Substitutions in a nanobody against a Sphingopyxis DUF465 protein

Our target is a DUF465 domain-containing protein from Sphingopyxis, with this sequence: MIFHPSFYRLTQLHRQLDDAERREARRRSVDPFRLLRLKTLKLVVKERLVALTLRSPALRPALAR

Our starting binder is a nanobody, numbered sequentially along its chain: AVQLQASGGGFVQPGGSLRLSCAASGFKSSIAAFGWFRQAPGKEREFVSAIDWSIGTAYYADSVKGRFTISRDNSKNTVYLQMNSLRAEDTATYYCARRDPSSYFPVERYGGIVVWGQGTQVTVSS

The predicted pose of the binder on its target:
Amino acid sequence: MIFHPSFYRLTQLHRQLDDAERREARRRSVDPFRLLRLKTLKLVVKERLVALTLRSPALRPALAR
Amino acid sequence: AVQLQASGGGFVQPGGSLRLSCAASGFKSSIAAFGWFRQAPGKEREFVSAIDWSIGTAYYADSVKGRFTISRDNSKNTVYLQMNSLRAEDTATYYCARRDPSSYFPVERYGGIVVWGQGTQVTVSS
Repeated sequence: MIFHPSFYRLTQLHRQLDDAERREARRRSVDPFRLLRLKTLKLVVKERLVALTLRSPALRPALAR
Repeated sequence: AVQLQASGGGFVQPGGSLRLSCAASGFKSSIAAFGWFRQAPGKEREFVSAIDWSIGTAYYADSVKGRFTISRDNSKNTVYLQMNSLRAEDTATYYCARRDPSSYFPVERYGGIVVWGQGTQVTVSS
């Protein structure tokens, strides 16, 4: 299996969370709890992505991007 | 009513260390976040550090990064702030706070109650 739908969706979610984090960090009045939540969710998604690549070596090139 | 108790403040020389504690109760560990804030006389309260209770992700203000470490002990329902390499500008009343975010994602919609504890005084002076 070359393409993994859950991997694709998690990759898109990680990108969306990263964009939201960068936008919050650039605000004049940063909300530290919102930033913490975004950092926490990014970590959870990243750990899930890593777990998928350990079970499916074919996903490794896509994760590196 | 105060549901958080901050303690561990005191007088210390520059370069010294202190550990603050914030005992907490009545929160859901899976969604709770805790923070430390400080306020010097005549100044507005400023953010110091925050921790997600469940995962343990931490975030620091730039002014304390590398010197302060936030942590929690699940068995004691306590959040800690280890303060090292203290400076005169760290002098302030330190407050712990709890924010229970709304149960819903996405993160652009924040709901939750900020609960404040009583403060503990930290004085750094030679």

All structures and binding changes here are computed rather than measured, with each outcome reflecting how a predictive model scores the interface.

We begin with Gly35→Trp, in the binder's CDR1 loop, where the glycine just grazes the target's Phe33. The substitution is predicted to be very harmful, and the model cannot place the nanobody with confidence. Glycine has no side chain, so the likely explanation is a lack of room for tryptophan's double ring. The starting design remains our incumbent, the best so far and the one we build on.

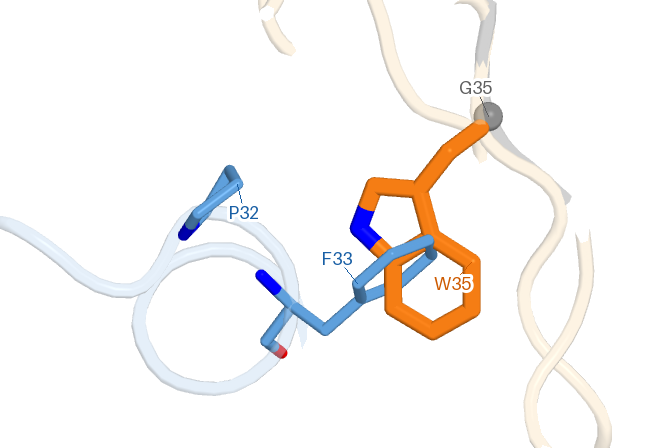
Gly35→Trp is overlaid on the earlier pose near target Pro32 and Phe33, with the old residue in gray, the new in orange and the target's residues in blue. Throughout, dashed lines are the polar contacts of just the one model drawn; only those that persist from model to model count as bonds in the text.

Also in CDR1, Lys28→Ile replaces a residue that has no consistent contact with the target. This variant is superior by the score and becomes the incumbent. The isoleucine makes no lasting contact either, but elsewhere binder Ile31 now rests against target Arg37, binder Asp52 forms a salt bridge with that arginine, and binder Pro106 gains a backbone hydrogen bond to target Arg34. The effect seems indirect, perhaps a change in how the loop settles.

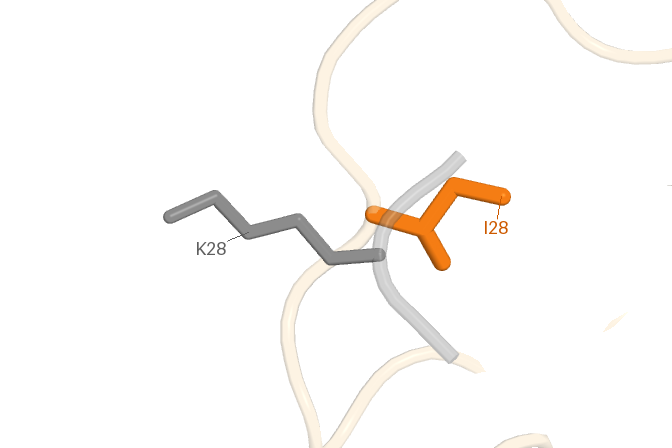
Lys28→Ile is shown with no target residue near enough to draw.

Pro106→Gln takes us to CDR3, where the proline makes that backbone bond and lies against the target's Arg37, Leu38 and Leu41. The change is predicted to be harmless, though it offers no gain, so we keep the proline. Glutamine holds no regular contact, and binder Ile31 leaves target Arg37, while binder Thr57 reaches target Lys39. Apparently the interface can do without the proline's contacts.

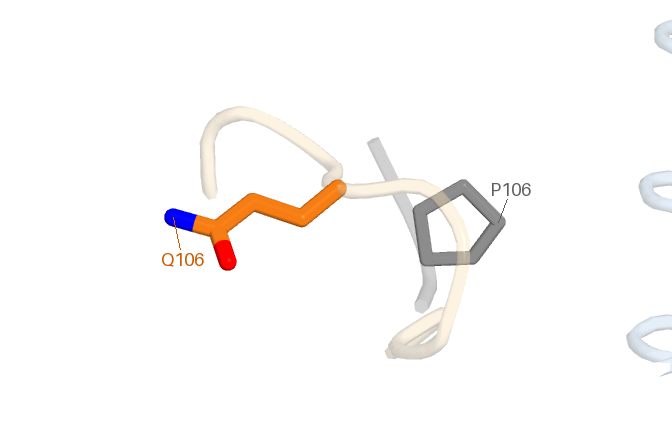
Pro106→Gln is shown with the old binder overlaid on the new pose and no target residue in range.

Now consider a pair, Ala58→Phe/Tyr110→Ile. The alanine, in CDR2, only brushes target Leu36, while the tyrosine, in CDR3, leans on the target's Phe33, Arg34 and Arg37. By the score the pair is far inferior, and no reliable binding arrangement emerges. Crowding from the phenylalanine or the loss of the tyrosine's broad ring could be responsible, and we cannot separate them.

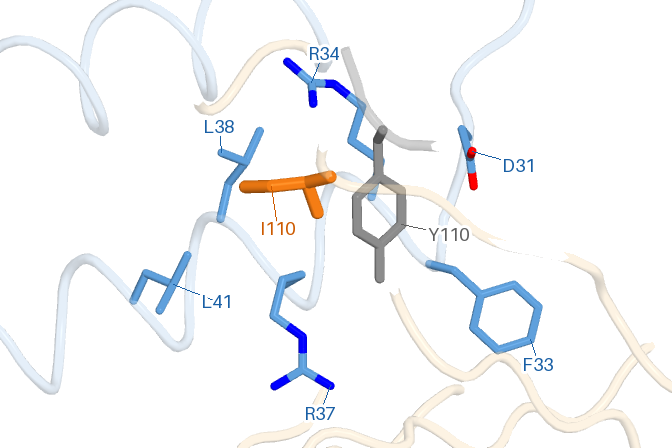
Tyr110→Ile appears with target Asp31, Phe33, Arg34, Arg37, Leu38 and Leu41.

In Phe34→Trp/Asp52→Leu, we change a CDR1 phenylalanine that scarcely meets target Phe33, along with the CDR2 aspartate that pairs with target Arg37 and touches target Thr40. Together they are predicted to be very harmful, leaving the nanobody's position uncertain. Leucine cannot form the salt bridge, which is one plausible cause, but the larger tryptophan might also disturb the nanobody's own packing.

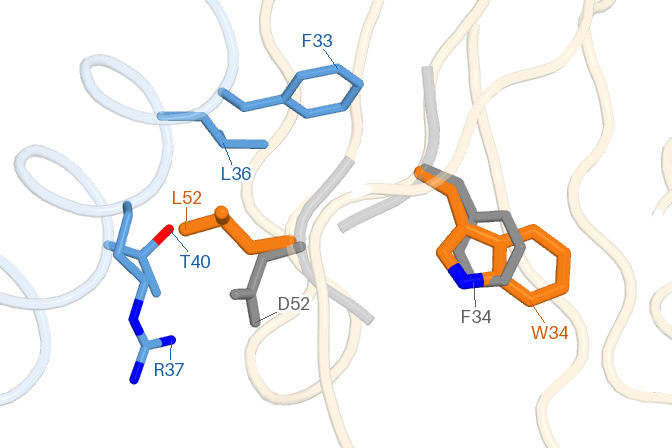
Phe34→Trp/Asp52→Leu is overlaid on the earlier pose beside target Phe33, Leu36, Arg37 and Thr40.

Asp52→Glu changes that aspartate alone, keeping a negative charge at the position facing target Arg37 and Thr40. The variant scores as far inferior to the incumbent, and the model finds no convincing complex. Glutamate is just one methylene group longer, so charge alone is insufficient here. The site probably depends on aspartate's particular reach.

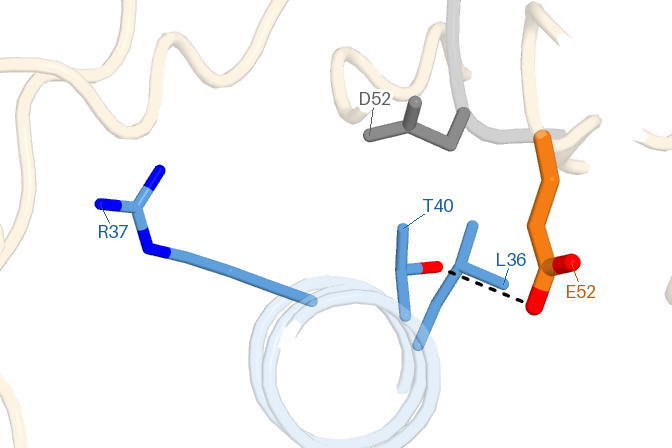
Asp52→Glu is shown with target Leu36, Arg37 and Thr40.

Further along CDR2 comes Thr57→Arg. The threonine sits against the target's Leu36 and Thr40 and hydrogen bonds to the latter. The prediction is that arginine is very harmful, and it yields no trustworthy pose. A long, positive side chain may fit poorly against a helix that already carries the target's Arg37 and Lys39.

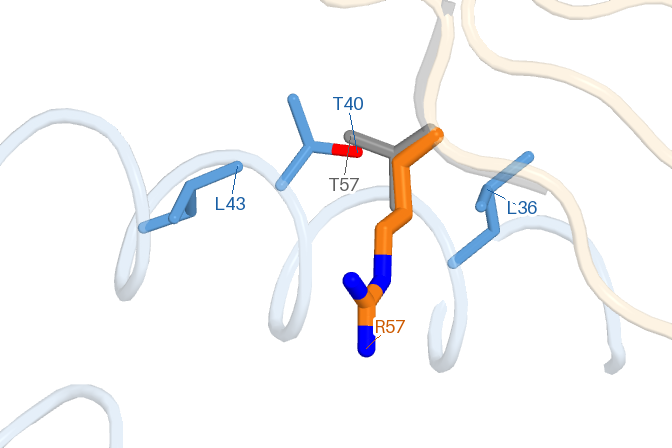
Thr57→Arg is overlaid on the earlier pose with target Leu36, Thr40 and Leu43.

Back in CDR1, Ala33→Val adds two methyl groups to a residue that lies against target Phe33. The score makes this variant far inferior, and the docking becomes uncertain. I would infer that the target's ring sits so close to the binder's backbone that even a small branched side chain gets in the way.

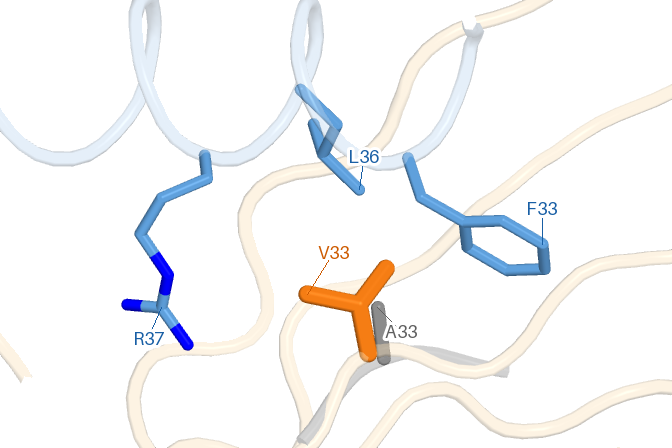
Ala33→Val appears beside target Phe33, Leu36 and Arg37.

Target Phe33 also touches the binder's Arg99, a CDR3 residue that forms a salt bridge with target Asp31. Here the substitution is Arg99→Ala, and it is predicted to be very harmful. The model offers no dependable structure to inspect. Alanine gives up both the charge and most of the packing surface, and either loss could matter.

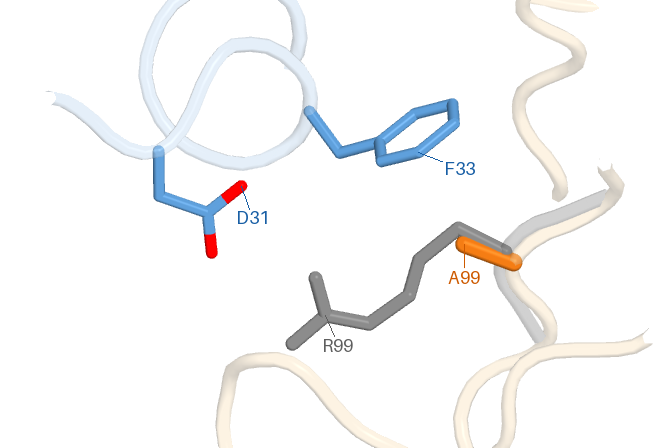
Arg99→Ala is overlaid on the earlier pose near target Asp31 and Phe33.

Phe105→His puts a smaller, more polar ring at a CDR3 position that touches target Leu13. The score is essentially level, and the incumbent stays. Histidine finds no stable partner, and binder Pro106 loses its contacts with target Arg34, Arg37 and Leu38. Meanwhile binder Arg109 gains a salt bridge to target Glu24, though it also nears the like charges of target Arg27 and Arg34. The gains and losses may roughly cancel.

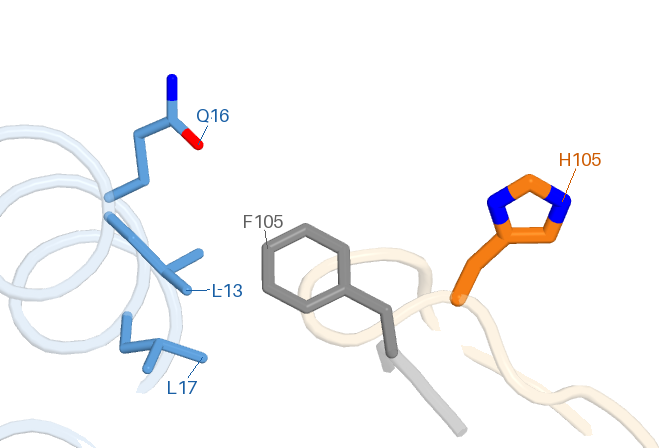
Phe105→His is shown with target Leu13, Gln16 and Leu17.

Ala33→Phe/Arg99→Phe places aromatic rings at two positions that touch target Phe33, the second of which also pairs with target Asp31. This combination is far inferior by the score, with no well-defined pose. Since valine alone fares badly at binder position 33, crowding there is a reasonable suspicion, but we cannot tell what the ring at position 99 contributes.

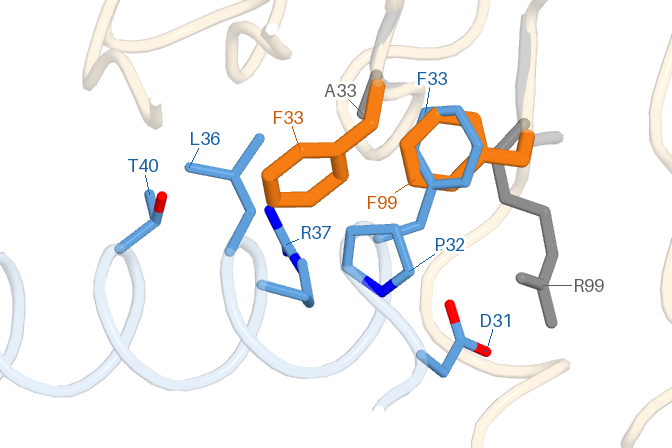
Ala33→Phe/Arg99→Phe is overlaid on the earlier pose among target residues including Asp31, Phe33, Leu36 and Arg37.

We return to CDR2 with Thr57→Val/Tyr59→Gln. The threonine contacts target Leu36 and Thr40, and the tyrosine covers target Pro32, Leu35 and Lys39. The pair is predicted to be harmless but no better, and is not carried forward. Valine lacks threonine's hydrogen bond, yet keeps its packing and adds target Lys39. Glutamine trades the tyrosine's contacts for a hydrogen bond to the backbone of target Leu36, and binder Ile55 loses target Val44. Valine's resemblance to threonine in shape may help explain the tolerance.

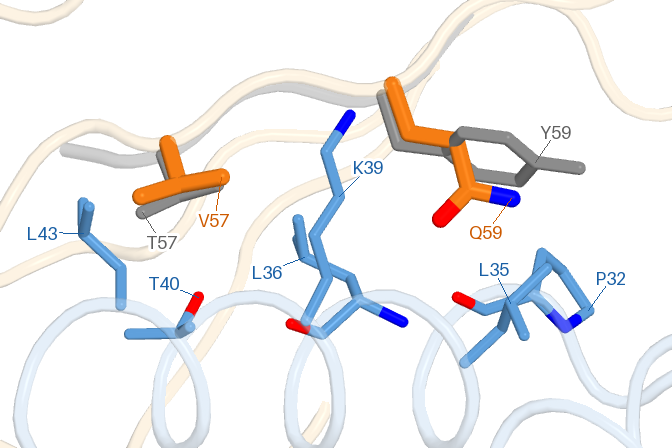
Thr57→Val/Tyr59→Gln appears with target Pro32, Leu35, Leu36, Lys39, Thr40 and Leu43.

Tyr59→Leu/Glu108→Ser replaces the same tyrosine over target Pro32, Leu35 and Lys39, together with a CDR3 glutamate in marginal contact with target Arg34. The pair is predicted to be helpful, and both substitutions join Ile28 in the incumbent. Leucine fits against target Pro32, Leu35 and Leu36, while serine has no persistent contact. Binder Thr57 picks up target Lys39, and binder Ala50 and Tyr110 let go of target Phe33. Leucine plausibly suits this nonpolar patch, although the credit belongs to the pair.

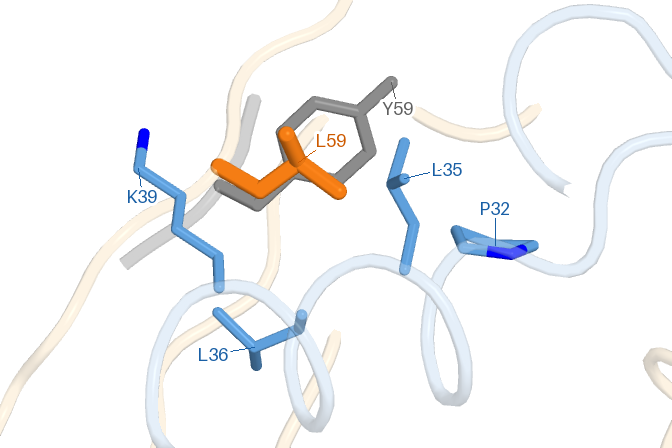
Tyr59→Leu is shown against target Pro32, Leu35, Leu36 and Lys39.

On that background we have Thr57→Ile/Arg99→Tyr. The threonine now touches target Leu36, Lys39 and Thr40, keeping its hydrogen bond, while the arginine rests on target Phe33 without its earlier salt bridge. The variant is neither superior nor inferior by the score, so the incumbent holds. Isoleucine meets target Leu36, Thr40 and Leu43, and tyrosine maintains the contact with target Phe33. Binder Phe105 gains target Leu13 and Leu41, while binder Ile55 and Leu59 lose target Val44 and Leu36, respectively. In this setting, packing at position 99 may matter more than charge.

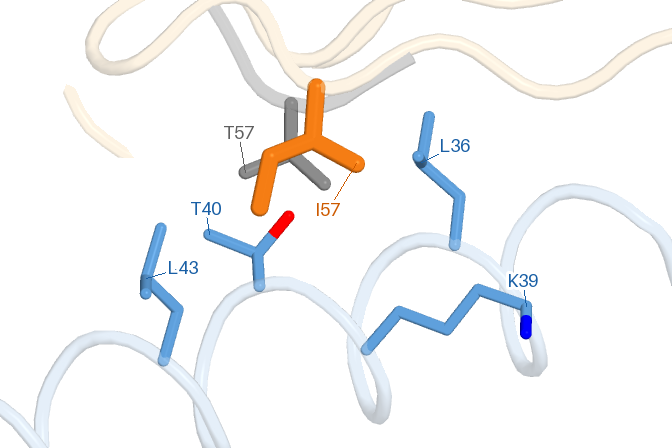
Thr57→Ile appears beside target Leu36, Lys39, Thr40 and Leu43.

Pro106→Asp revisits the CDR3 proline, which in this incumbent only skims target Arg34. By the score the variant is superior, and we carry it forward. The aspartate itself makes just a glancing contact with target Arg37. Elsewhere, binder Leu59 gains target Lys39, binder Val107 meets target Leu38, and binder Arg109 forms a salt bridge with target Glu24. Glutamine here was neutral in an earlier background, so removing proline may not be the whole explanation. A negative charge could suit this arginine-rich surface or help reposition the loop.

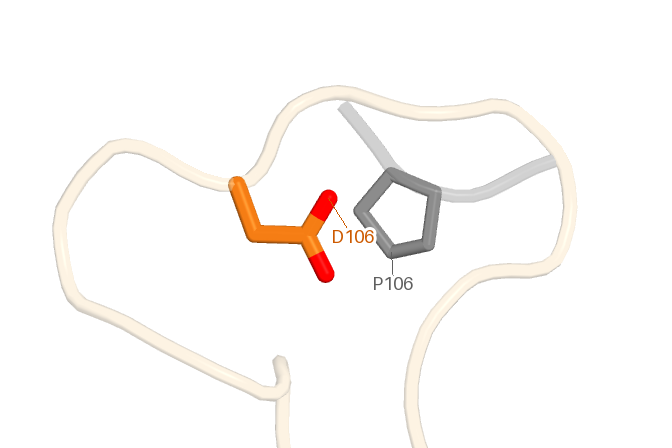
Pro106→Asp is shown with the old binder overlaid on the new pose and no target residue close enough to include.

Ile55→Pro/Tyr110→Asn involves two loops. The CDR2 isoleucine lies on target Thr40 and Val44, and the CDR3 tyrosine now touches target Asp31 and makes a backbone hydrogen bond to it. These substitutions are predicted to be harmful, and we leave them behind. Proline retains only target Thr40, and asparagine only the backbone bond. Binder Asp52 swaps its salt bridge for a hydrogen bond to target Thr40, against which binder Thr57 no longer packs. Thinner packing and the lost charge pair probably contribute, but neither substitution can be singled out.

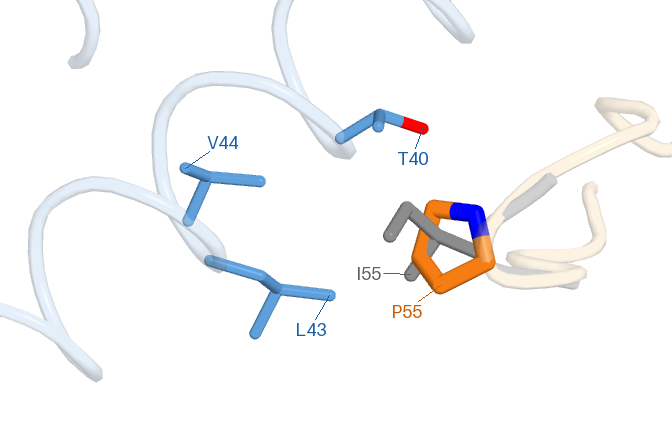
Ile55→Pro is shown with target Thr40, Leu43 and Val44.

In Ile51→Pro/Arg109→Gly, the CDR2 isoleucine has only a faint contact with target Leu36. The CDR3 arginine pairs with target Glu24, lies along target Arg27 and Arg34 despite their like charge, and hydrogen bonds to the backbone of target Ser29. The score ranks this variant as far inferior, and the model cannot settle on a complex. Glycine removes all of that side chain's interactions, while proline may distort the start of CDR2, and either could account for the result.

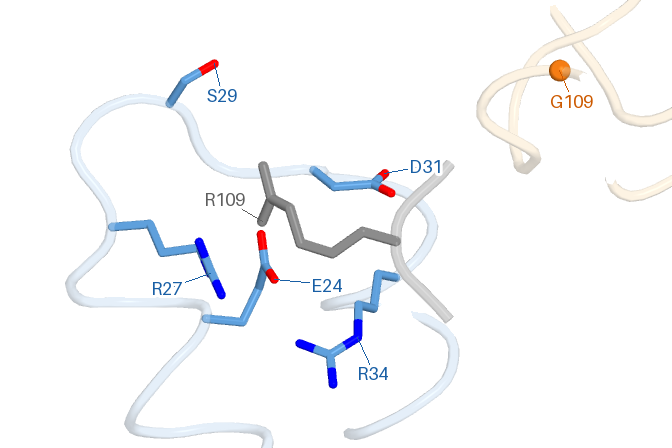
Arg109→Gly is overlaid on the earlier pose with target Glu24, Arg27, Ser29, Asp31 and Arg34.

Arg99→Trp changes the CDR3 arginine resting on target Phe33, with no accompanying substitution. It is predicted to be very harmful, and the incumbent stands. Tryptophan touches both Phe33 and Arg37 of the target, but binder Ile31 loses target Arg37, and binder Arg109 parts from target Glu24 and Arg27. Given that tyrosine was tolerated here as part of a pair, the bulkier double ring may be displacing other parts of the interface.

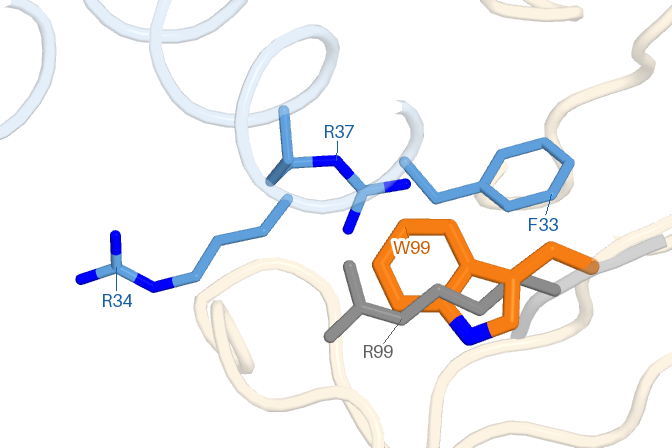
Arg99→Trp appears with target Phe33, Arg34 and Arg37.

The best design overall therefore carries Lys28→Ile/Tyr59→Leu/Pro106→Asp/Glu108→Ser. It is far superior to the start by the score, and its interface is predicted with confidence. Here is its sequence: AVQLQASGGGFVQPGGSLRLSCAASGFISSIAAFGWFRQAPGKEREFVSAIDWSIGTALYADSVKGRFTISRDNSKNTVYLQMNSLRAEDTATYYCARRDPSSYFDVSRYGGIVVWGQGTQVTVSS

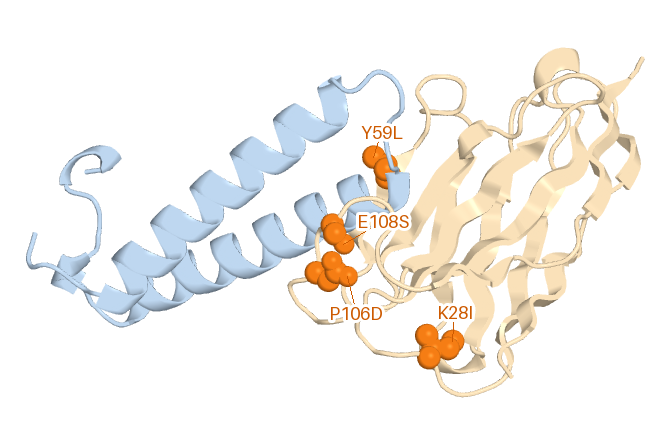
The whole final complex has the target in pale blue and the binder in pale orange, with side chains that differ from the start as orange spheres.

So what does this target want from a binder? Around target Phe33, the predictions favor a close fit, with small residues at binder positions 33 and 35, and with the framework's Phe37 and Phe47 covering the patch formed by target Pro32 and Phe33. At binder position 99 they favor arginine, with tyrosine tolerated in one pairing, while alanine appears too small and tryptophan too bulky.

Along the target's helix, they favor aspartate at binder position 52, facing target Arg37, and compact packing residues nearby. These are isoleucine at 55, threonine or a similarly branched side chain at 57, and leucine at 59, which was tested only alongside serine at 108. They also favor the binder's Ile28 and Asp106, apparently for indirect reasons. In CDR3, the best model has binder Tyr104 and Phe105 against target Leu41, binder Val107 against target Leu38, binder Arg109 paired with target Glu24, and binder Tyr110 on target Asp31, though position 105 also accepts histidine.

The predictions argue against adding bulk at binder positions 33 and 35, lengthening the acid at 52, or putting arginine at 57. More tentatively, because the evidence comes from pairs, they also discourage proline at 51 or 55 and trimming the side chains at 109 and 110.